Engineer: What surface does the binder cover?

Analyst: A patch of strands, loops and helices on a YdhG-like domain-containing protein from Rhodobacterales. Every structure and binding effect here is computed rather than measured.

Engineer: The target sequence is: MAEDPDSYIADQPVAQARALRRLRNFLADRIAHAGVAVEEAMSYGMPGFRVLSGPGRGKMLLGYAGWQAHLAIYPHSGSVLAQMHAETRGMSQTNSALHVAIGDLPPEAVVDRMIQLRLQEIGRPPAP

The starting antibody Fv, numbered sequentially along each chain, is: VH: QVQLVQSGAEVKKPGASVKVSCKASGYTSTWFVINWVRQAPGQGLEWMGWIFPANGVTNYAQKVQGRVTMTADTSTSTAYMDLRSLRSDDTAVYYCARDRVFSSGFAADVWGQGTTVTVSS VL: DIVMTQTPLSLSVTPGQPASISCKSSQSLVDDDGNNLLYWYLQKPGQPPQLLIYKASNRFSGVPDRFSGSGSGTDFTLKISRVEAEDVGIYYCMQAREDPFTFGQGTKVEIK

Computed backbone of the complex, before any changes:
Amino acid sequence: MAEDPDSYIADQPVAQARALRRLRNFLADRIAHAGVAVEEAMSYGMPGFRVLSGPGRGKMLLGYAGWQAHLAIYPHSGSVLAQMHAETRGMSQTNSALHVAIGDLPPEAVVDRMIQLRLQEIGRPPAP
Amino acid sequence: QVQLVQSGAEVKKPGASVKVSCKASGYTSTWFVINWVRQAPGQGLEWMGWIFPANGVTNYAQKVQGRVTMTADTSTSTAYMDLRSLRSDDTAVYYCARDRVFSSGFAADVWGQGTTVTVSS
Amino acid sequence: DIVMTQTPLSLSVTPGQPASISCKSSQSLVDDDGNNLLYWYLQKPGQPPQLLIYKASNRFSGVPDRFSGSGSGTDFTLKISRVEAEDVGIYYCMQAREDPFTFGQGTKVEIK
Repeated sequence: MAEDPDSYIADQPVAQARALRRLRNFLADRIAHAGVAVEEAMSYGMPGFRVLSGPGRGKMLLGYAGWQAHLAIYPHSGSVLAQMHAETRGMSQTNSALHVAIGDLPPEAVVDRMIQLRLQEIGRPPAP
Repeated sequence: QVQLVQSGAEVKKPGASVKVSCKASGYTSTWFVINWVRQAPGQGLEWMGWIFPANGVTNYAQKVQGRVTMTADTSTSTAYMDLRSLRSDDTAVYYCARDRVFSSGFAADVWGQGTTVTVSS
Repeated sequence: DIVMTQTPLSLSVTPGQPASISCKSSQSLVDDDGNNLLYWYLQKPGQPPQLLIYKASNRFSGVPDRFSGSGSGTDFTLKISRVEAEDVGIYYCMQAREDPFTFGQGTKVEIK
């Protein structure tokens, strides 16, 4: 298993690796725009961004991965994409993953909304 | 080659302020945190805080909260640590350090050379 | 604050012999992903610290394989299988599990 995001990306086929570098930079830029400090991390064998301070410190904000036919963005939640049907209309997805064609980027507004909703979720105190 | 180059030594009187700079060169990554760590003479290492230069978010150790301000200028790749209301026990070597990917704040693979700050009356 | 306790505080080692440094934390350093957020640094005389081990057991790039880290939870160990002259300095463990990040008091390693 890859130990870091750079190794994960380097182990992908050439087309996926290039697309993943673009996706990583894009996601990082939107996270910085949202005013969140994060570090890159591996979680469940996939690269992503973990919150460094404030509510939700230590939680994964977003993850991403390369697959045979697409890339995926993970809000690390079964609830975030369920709240975004209007924004993701026509996009391939599961309950926990937004799919992106290899070589494409999602709209900024979709990622910004995903980040907003995930931040709201991880800033909540744990339920008793 | 990634390098962090810090500003030169400072001698200050109690009650003054000091601003240490930390300039990055040879960077190929746009994604990092800059930590500040100090070491009093003959003592161990003490973490002071970090800054996330991309958006200016900071995290300060409680011991220095209220006396420290960390800033970054992305156009010059320079981070700054401003410590106010100096006391004699602030005498130390101050280091900046860049964090490596997938570590919370201190898998720091690149360190500045250190800046000696001496506070004496 | 998480207190980090190193033992011993000083080692004097014959070249080629092993060395072992213990680091204990006052709280678990395990994160939600099962990683131990424990780091080992070496500060050679007159130099800034340098990273040896990240996340308890992972050797940083360029660090000789005679260095190894182990342990989990609250108990961690750095081992040097054969101490060499360039290994002299002060070894620090450090936790990044919660704010503030804290270091052990250091272990000075010298050659007899």

The first step changes heavy valine 57 (CDR-H2) and light arginine 97 (CDR-L3) to phenylalanine. The starting design has no reliable pose, so their contacts are unknown. Which way does binding move?

Analyst: Predicted binding deteriorates, with no trustworthy structure to explain why. The start remains the parent, our best design so far.

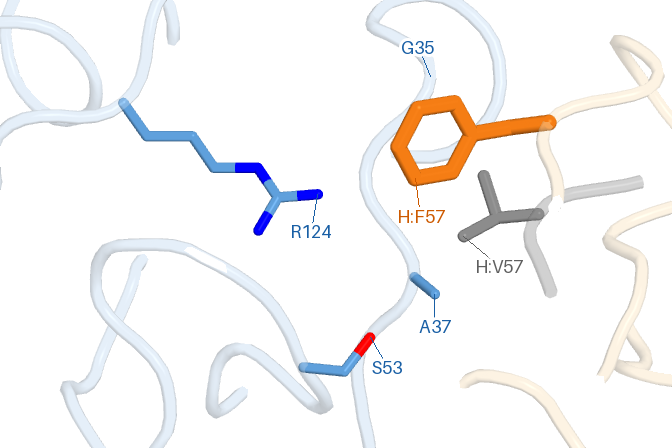
Heavy valine 57 to phenylalanine near target Gly35, Ala37 and Ser53, with the old side chain gray, the new orange and target residues blue. Each close-up shows one of several predicted models, with close polar atoms joined by dashes; the text counts only contacts that most of the models share.

Engineer: Might light aspartate 33 to tryptophan, in CDR-L1 and also without known contacts, bind more poorly?

Analyst: Yes, poorer binding is expected. The pose stays uncertain, as does the cause.

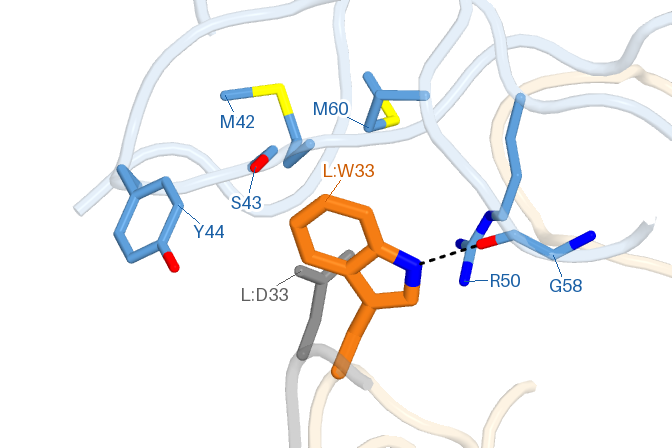
Light aspartate 33 to tryptophan near target Ser43 and Arg50.

Engineer: In CDR-H3, still unplaced, where do heavy valine 101 to leucine and phenylalanine 102 to arginine land relative to the parent?

Analyst: Far above it in the predictions, and both carry forward. Leu101 rests against target Glu39 and Leu52 and forms a backbone hydrogen bond with Glu40, while Arg102 salt-bridges target Asp6. Longer hydrophobic reach and complementary charge may together anchor the loop.

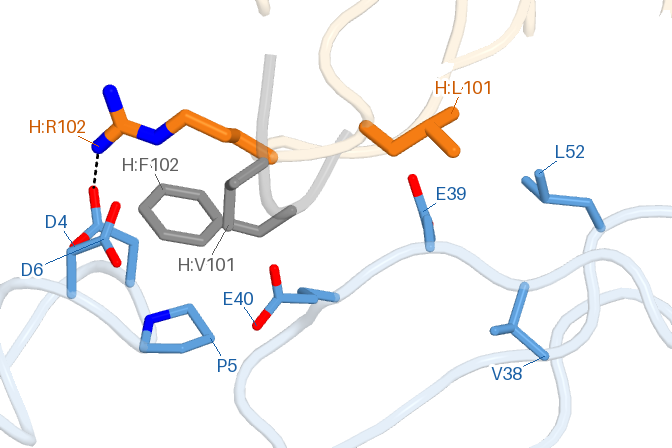
Heavy valine 101 to leucine and phenylalanine 102 to arginine near target Asp6, Glu39, Glu40 and Leu52.

Engineer: Heavy Phe106 in CDR-H3 has no consistent target contact. Does phenylalanine 106 to leucine weaken binding?

Analyst: Yes, predicted binding falls sharply and the pose becomes unreliable. Contacts don't explain this; perhaps the ring supports the loop's shape.

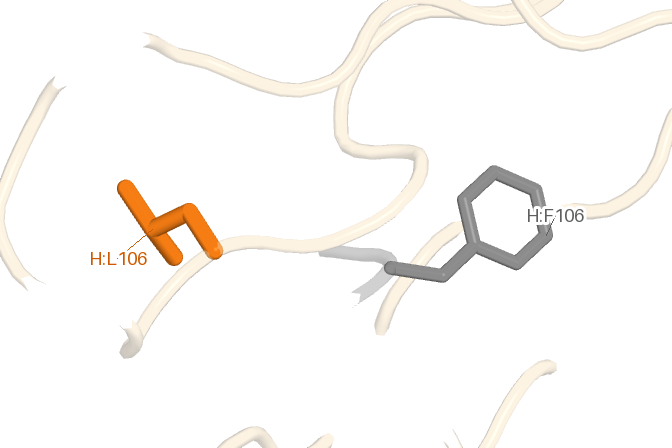
Heavy phenylalanine 106 to leucine, laid onto the parent's pose.

Engineer: Heavy Asn59 in CDR-H2 grazes target Ser53, and heavy Leu101 holds target Glu39, Glu40 and Leu52. Should asparagine 59 to threonine with leucine 101 to lysine enter affinity maturation?

Analyst: No, the pair seems to undermine modelled binding. Thr59 still grazes Ser53, but Lys101 only brushes target Asp4, and heavy Arg102 loses its salt bridge. Contacts appear elsewhere, suggesting a shifted, less favorable fit.

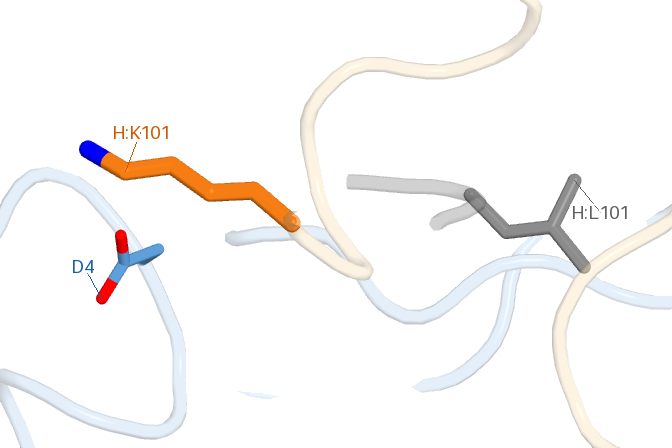
Heavy leucine 101 to lysine near target Asp4, with the parent laid onto the new pose.

Engineer: Next come heavy phenylalanine 32 to tyrosine and valine 33 to leucine in CDR-H1, with proline 53 to alanine in CDR-H2. Only Val33 reaches the target, skimming Leu52. Are they worth keeping?

Analyst: Yes, computed binding improves, making this the parent. Leu33 now packs against Leu52, while Tyr32 and Ala53 make no lasting contact. Heavy Val57 meets target Gly35, and light Arg97 gains a backbone hydrogen bond to target Arg57 despite their like charges. Leucine's reach may help, but no substitution is isolated.

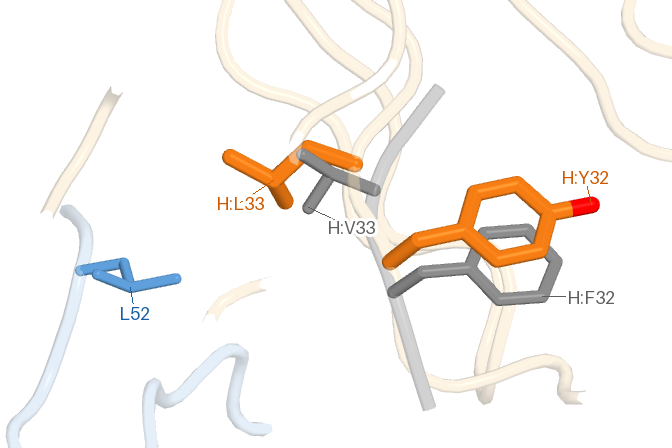
Heavy valine 33 to leucine and phenylalanine 32 to tyrosine, with target Leu52.

Engineer: Heavy Leu33 covers target Leu52. In CDR-L1, light Asp32 pairs with target Lys59, and light Asp33 with target Arg50 and Ser43. What happens with heavy leucine 33 to arginine plus light aspartates 32 and 33 to tryptophan?

Analyst: Predicted binding deteriorates greatly, leaving no dependable pose. Removing salt bridges while putting charge against a leucine is a plausible cause.

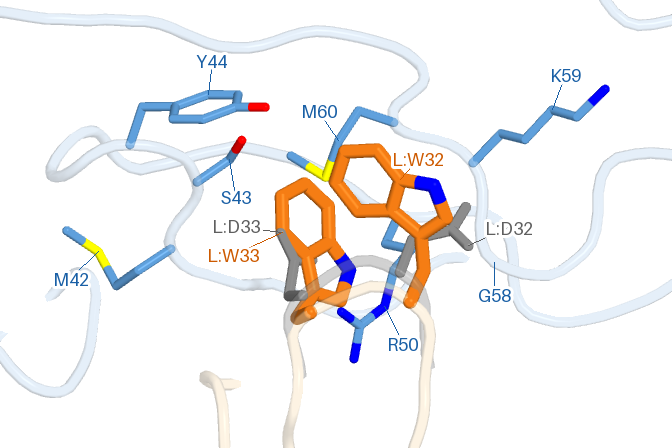
Light aspartates 32 and 33 to tryptophan near target Ser43, Arg50 and Lys59.

Engineer: Heavy Phe52 in CDR-H2 lies against target Ala37. Might phenylalanine 52 to isoleucine bind more poorly?

Analyst: Yes, much poorer binding is expected, and the pose turns uncertain. The phenyl ring's particular size and shape probably suit this spot.

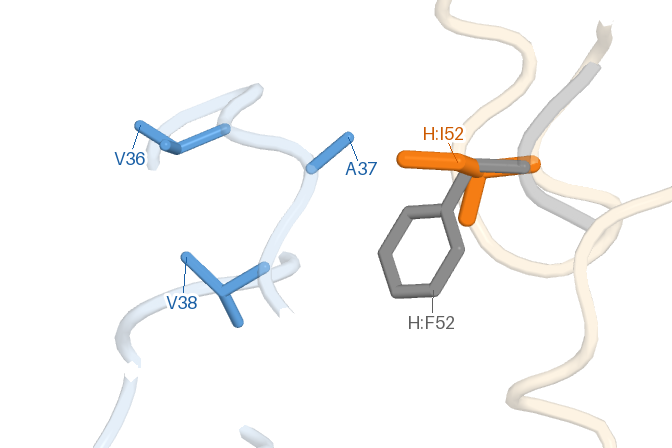
Heavy phenylalanine 52 to isoleucine, laid onto the parent's pose near target Val36, Ala37 and Val38.

Engineer: Heavy Asp99 in CDR-H3 makes no stable target contact. Where does aspartate 99 to threonine land?

Analyst: Above the parent in predicted binding, so it carries forward. Thr99 makes none either, though light Asp33 now packs against target Ser43 and light Lys55 nears the like-charged target Arg50. The benefit may be indirect.

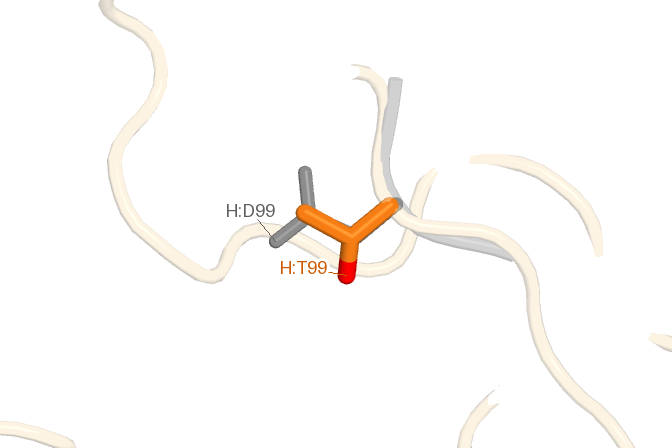
Heavy aspartate 99 to threonine, with no target residue close enough to draw.

Engineer: Heavy Leu33 contacts target Leu52, while heavy Ser103 in CDR-H3 touches target Asp4 and hydrogen-bonds to Glu40's backbone. Do leucine 33 to lysine and serine 103 to asparagine weaken binding?

Analyst: Yes, severely, by prediction. Lys33 still meets Leu52. Asn103 keeps the backbone pairing and reaches target Ala41, but loses serine's additional hydrogen bond and Asp4 contact. Heavy Leu101 also leaves Leu52. Added charge or bulk could be responsible.

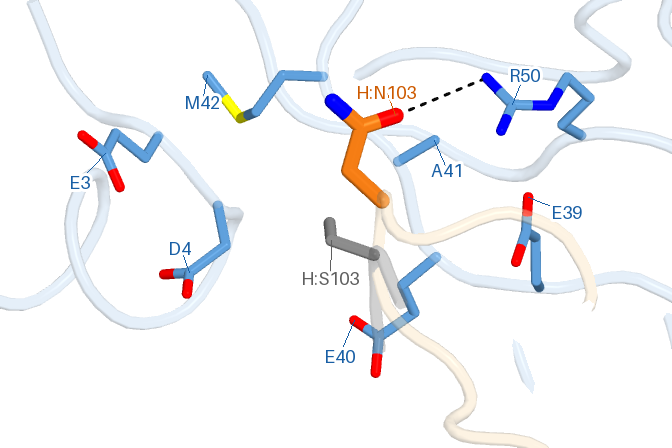
Heavy serine 103 to asparagine near target Asp4, Glu40 and Ala41.

Engineer: Heavy Phe52 covers target Val36 and Ala37, nearby heavy Ala54 grazes target Ala32, and light Arg97 bonds to target Arg57. Should phenylalanine 52 to tyrosine, alanine 54 to arginine and arginine 97 to glutamate enter maturation?

Analyst: No, they seem to undermine modelled binding badly. Tyr52 trades Val36 for a hydrogen bond to target Val38's backbone, Arg54 skims the target helix, and Glu97 keeps the backbone bond. However, heavy Leu101 and Ser103 lose their backbone pairing with target Glu40, which may outweigh any relief of charge repulsion.

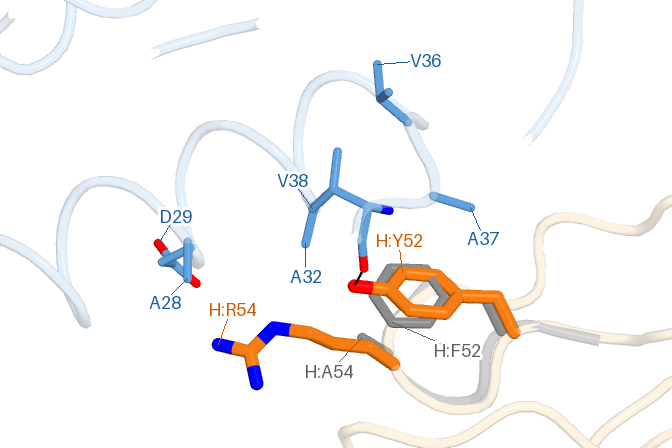
Heavy phenylalanine 52 to tyrosine and alanine 54 to arginine near target Ala32, Ala37 and Val38.

Engineer: Light Asp99 in CDR-L3 salt-bridges target Arg57. Would aspartate 99 to tyrosine be worth keeping?

Analyst: No, computed binding declines. Tyrosine lies against target Ser53 and Arg57 and hydrogen-bonds to Leu52's backbone, apparently too little to repay losing the salt bridge and hydrogen bonds elsewhere.

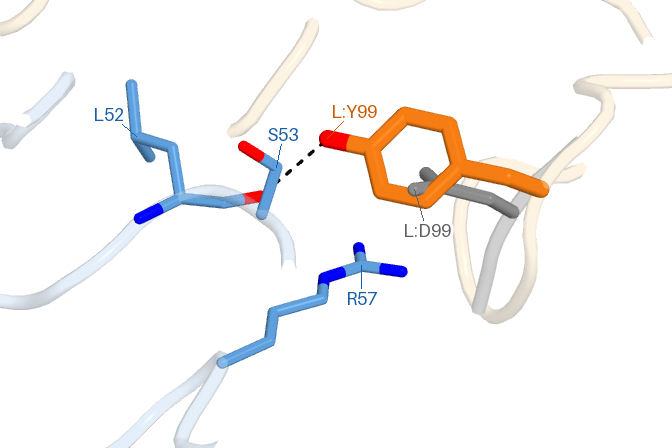
Light aspartate 99 to tyrosine near target Leu52, Ser53 and Arg57.

Engineer: In CDR-H2, heavy Asn55 hydrogen-bonds to the target backbone at Ala32 and Val36, and heavy Val57 touches target Gly35 and Ala37. Light Asp32 pairs with target Lys59. How does binding move with asparagine 55 to methionine, valine 57 to tryptophan and aspartate 32 to tyrosine?

Analyst: It is predicted to deteriorate steeply, and no credible pose remains. Lost polar bonds and crowding could both contribute.

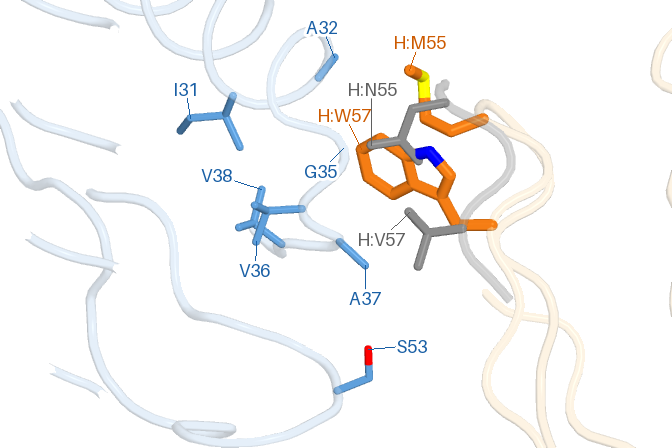
Heavy asparagine 55 to methionine and valine 57 to tryptophan near target Ala32, Gly35, Val36 and Ala37.

Engineer: Heavy Phe52 sits on target Val36 and Ala37, and light Phe101 in CDR-L3 brushes target Arg57. Might phenylalanine 52 to leucine with phenylalanine 101 to tryptophan bind more poorly?

Analyst: Yes, far poorer binding is expected. Trp101 still only brushes Arg57, heavy Leu52 retains just Ala37, and CDR-H3 loses hydrogen bonds to target Glu39 and Glu40. This fits a preference for heavy Phe52, though tryptophan may share the blame.

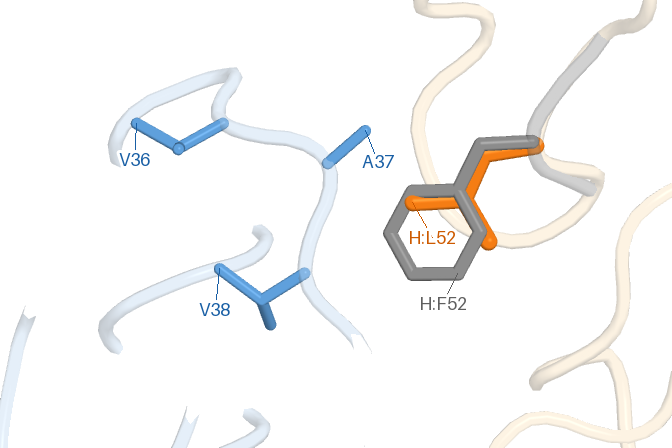
Heavy phenylalanine 52 to leucine near target Val36, Ala37 and Val38.

Engineer: Which design is best overall?

Analyst: The one carrying heavy Tyr32, Leu33, Ala53, Thr99, Leu101 and Arg102, with the light chain unchanged. It has a confidently modelled interface and far better predicted binding than the start: VH: QVQLVQSGAEVKKPGASVKVSCKASGYTSTWYLINWVRQAPGQGLEWMGWIFAANGVTNYAQKVQGRVTMTADTSTSTAYMDLRSLRSDDTAVYYCARTRLRSSGFAADVWGQGTTVTVSS VL: DIVMTQTPLSLSVTPGQPASISCKSSQSLVDDDGNNLLYWYLQKPGQPPQLLIYKASNRFSGVPDRFSGSGSGTDFTLKISRVEAEDVGIYYCMQAREDPFTFGQGTKVEIK

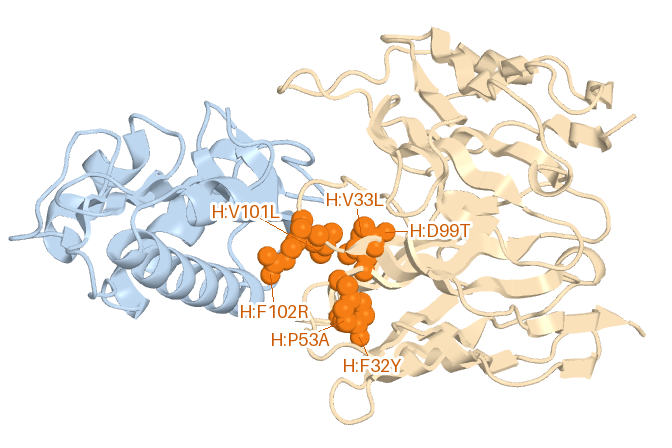
The final complex, with the target pale blue, the binder pale orange and substituted side chains as orange spheres.

Engineer: What does this target want from a binder?

Analyst: The predictions favor hydrophobic heavy Leu33, Trp50, Leu101 and Phe106 around target Leu52, and heavy Phe52 on target Val36 and Ala37, with heavy Asn55 hydrogen-bonding alongside. They favor heavy Leu101 and a small Ser103 pairing with target Glu40's backbone, and positive heavy Arg102 facing target Asp6 and Glu40. Light Asp32, Asp33 and Asp99 supply negative partners for target Lys59, Arg50 and Arg57, respectively.

They disfavor replacing heavy Phe52 or Phe106, exchanging those light aspartates for aromatics, and putting positive charge at heavy 33 or 101, although several of these warnings rest on combined substitutions.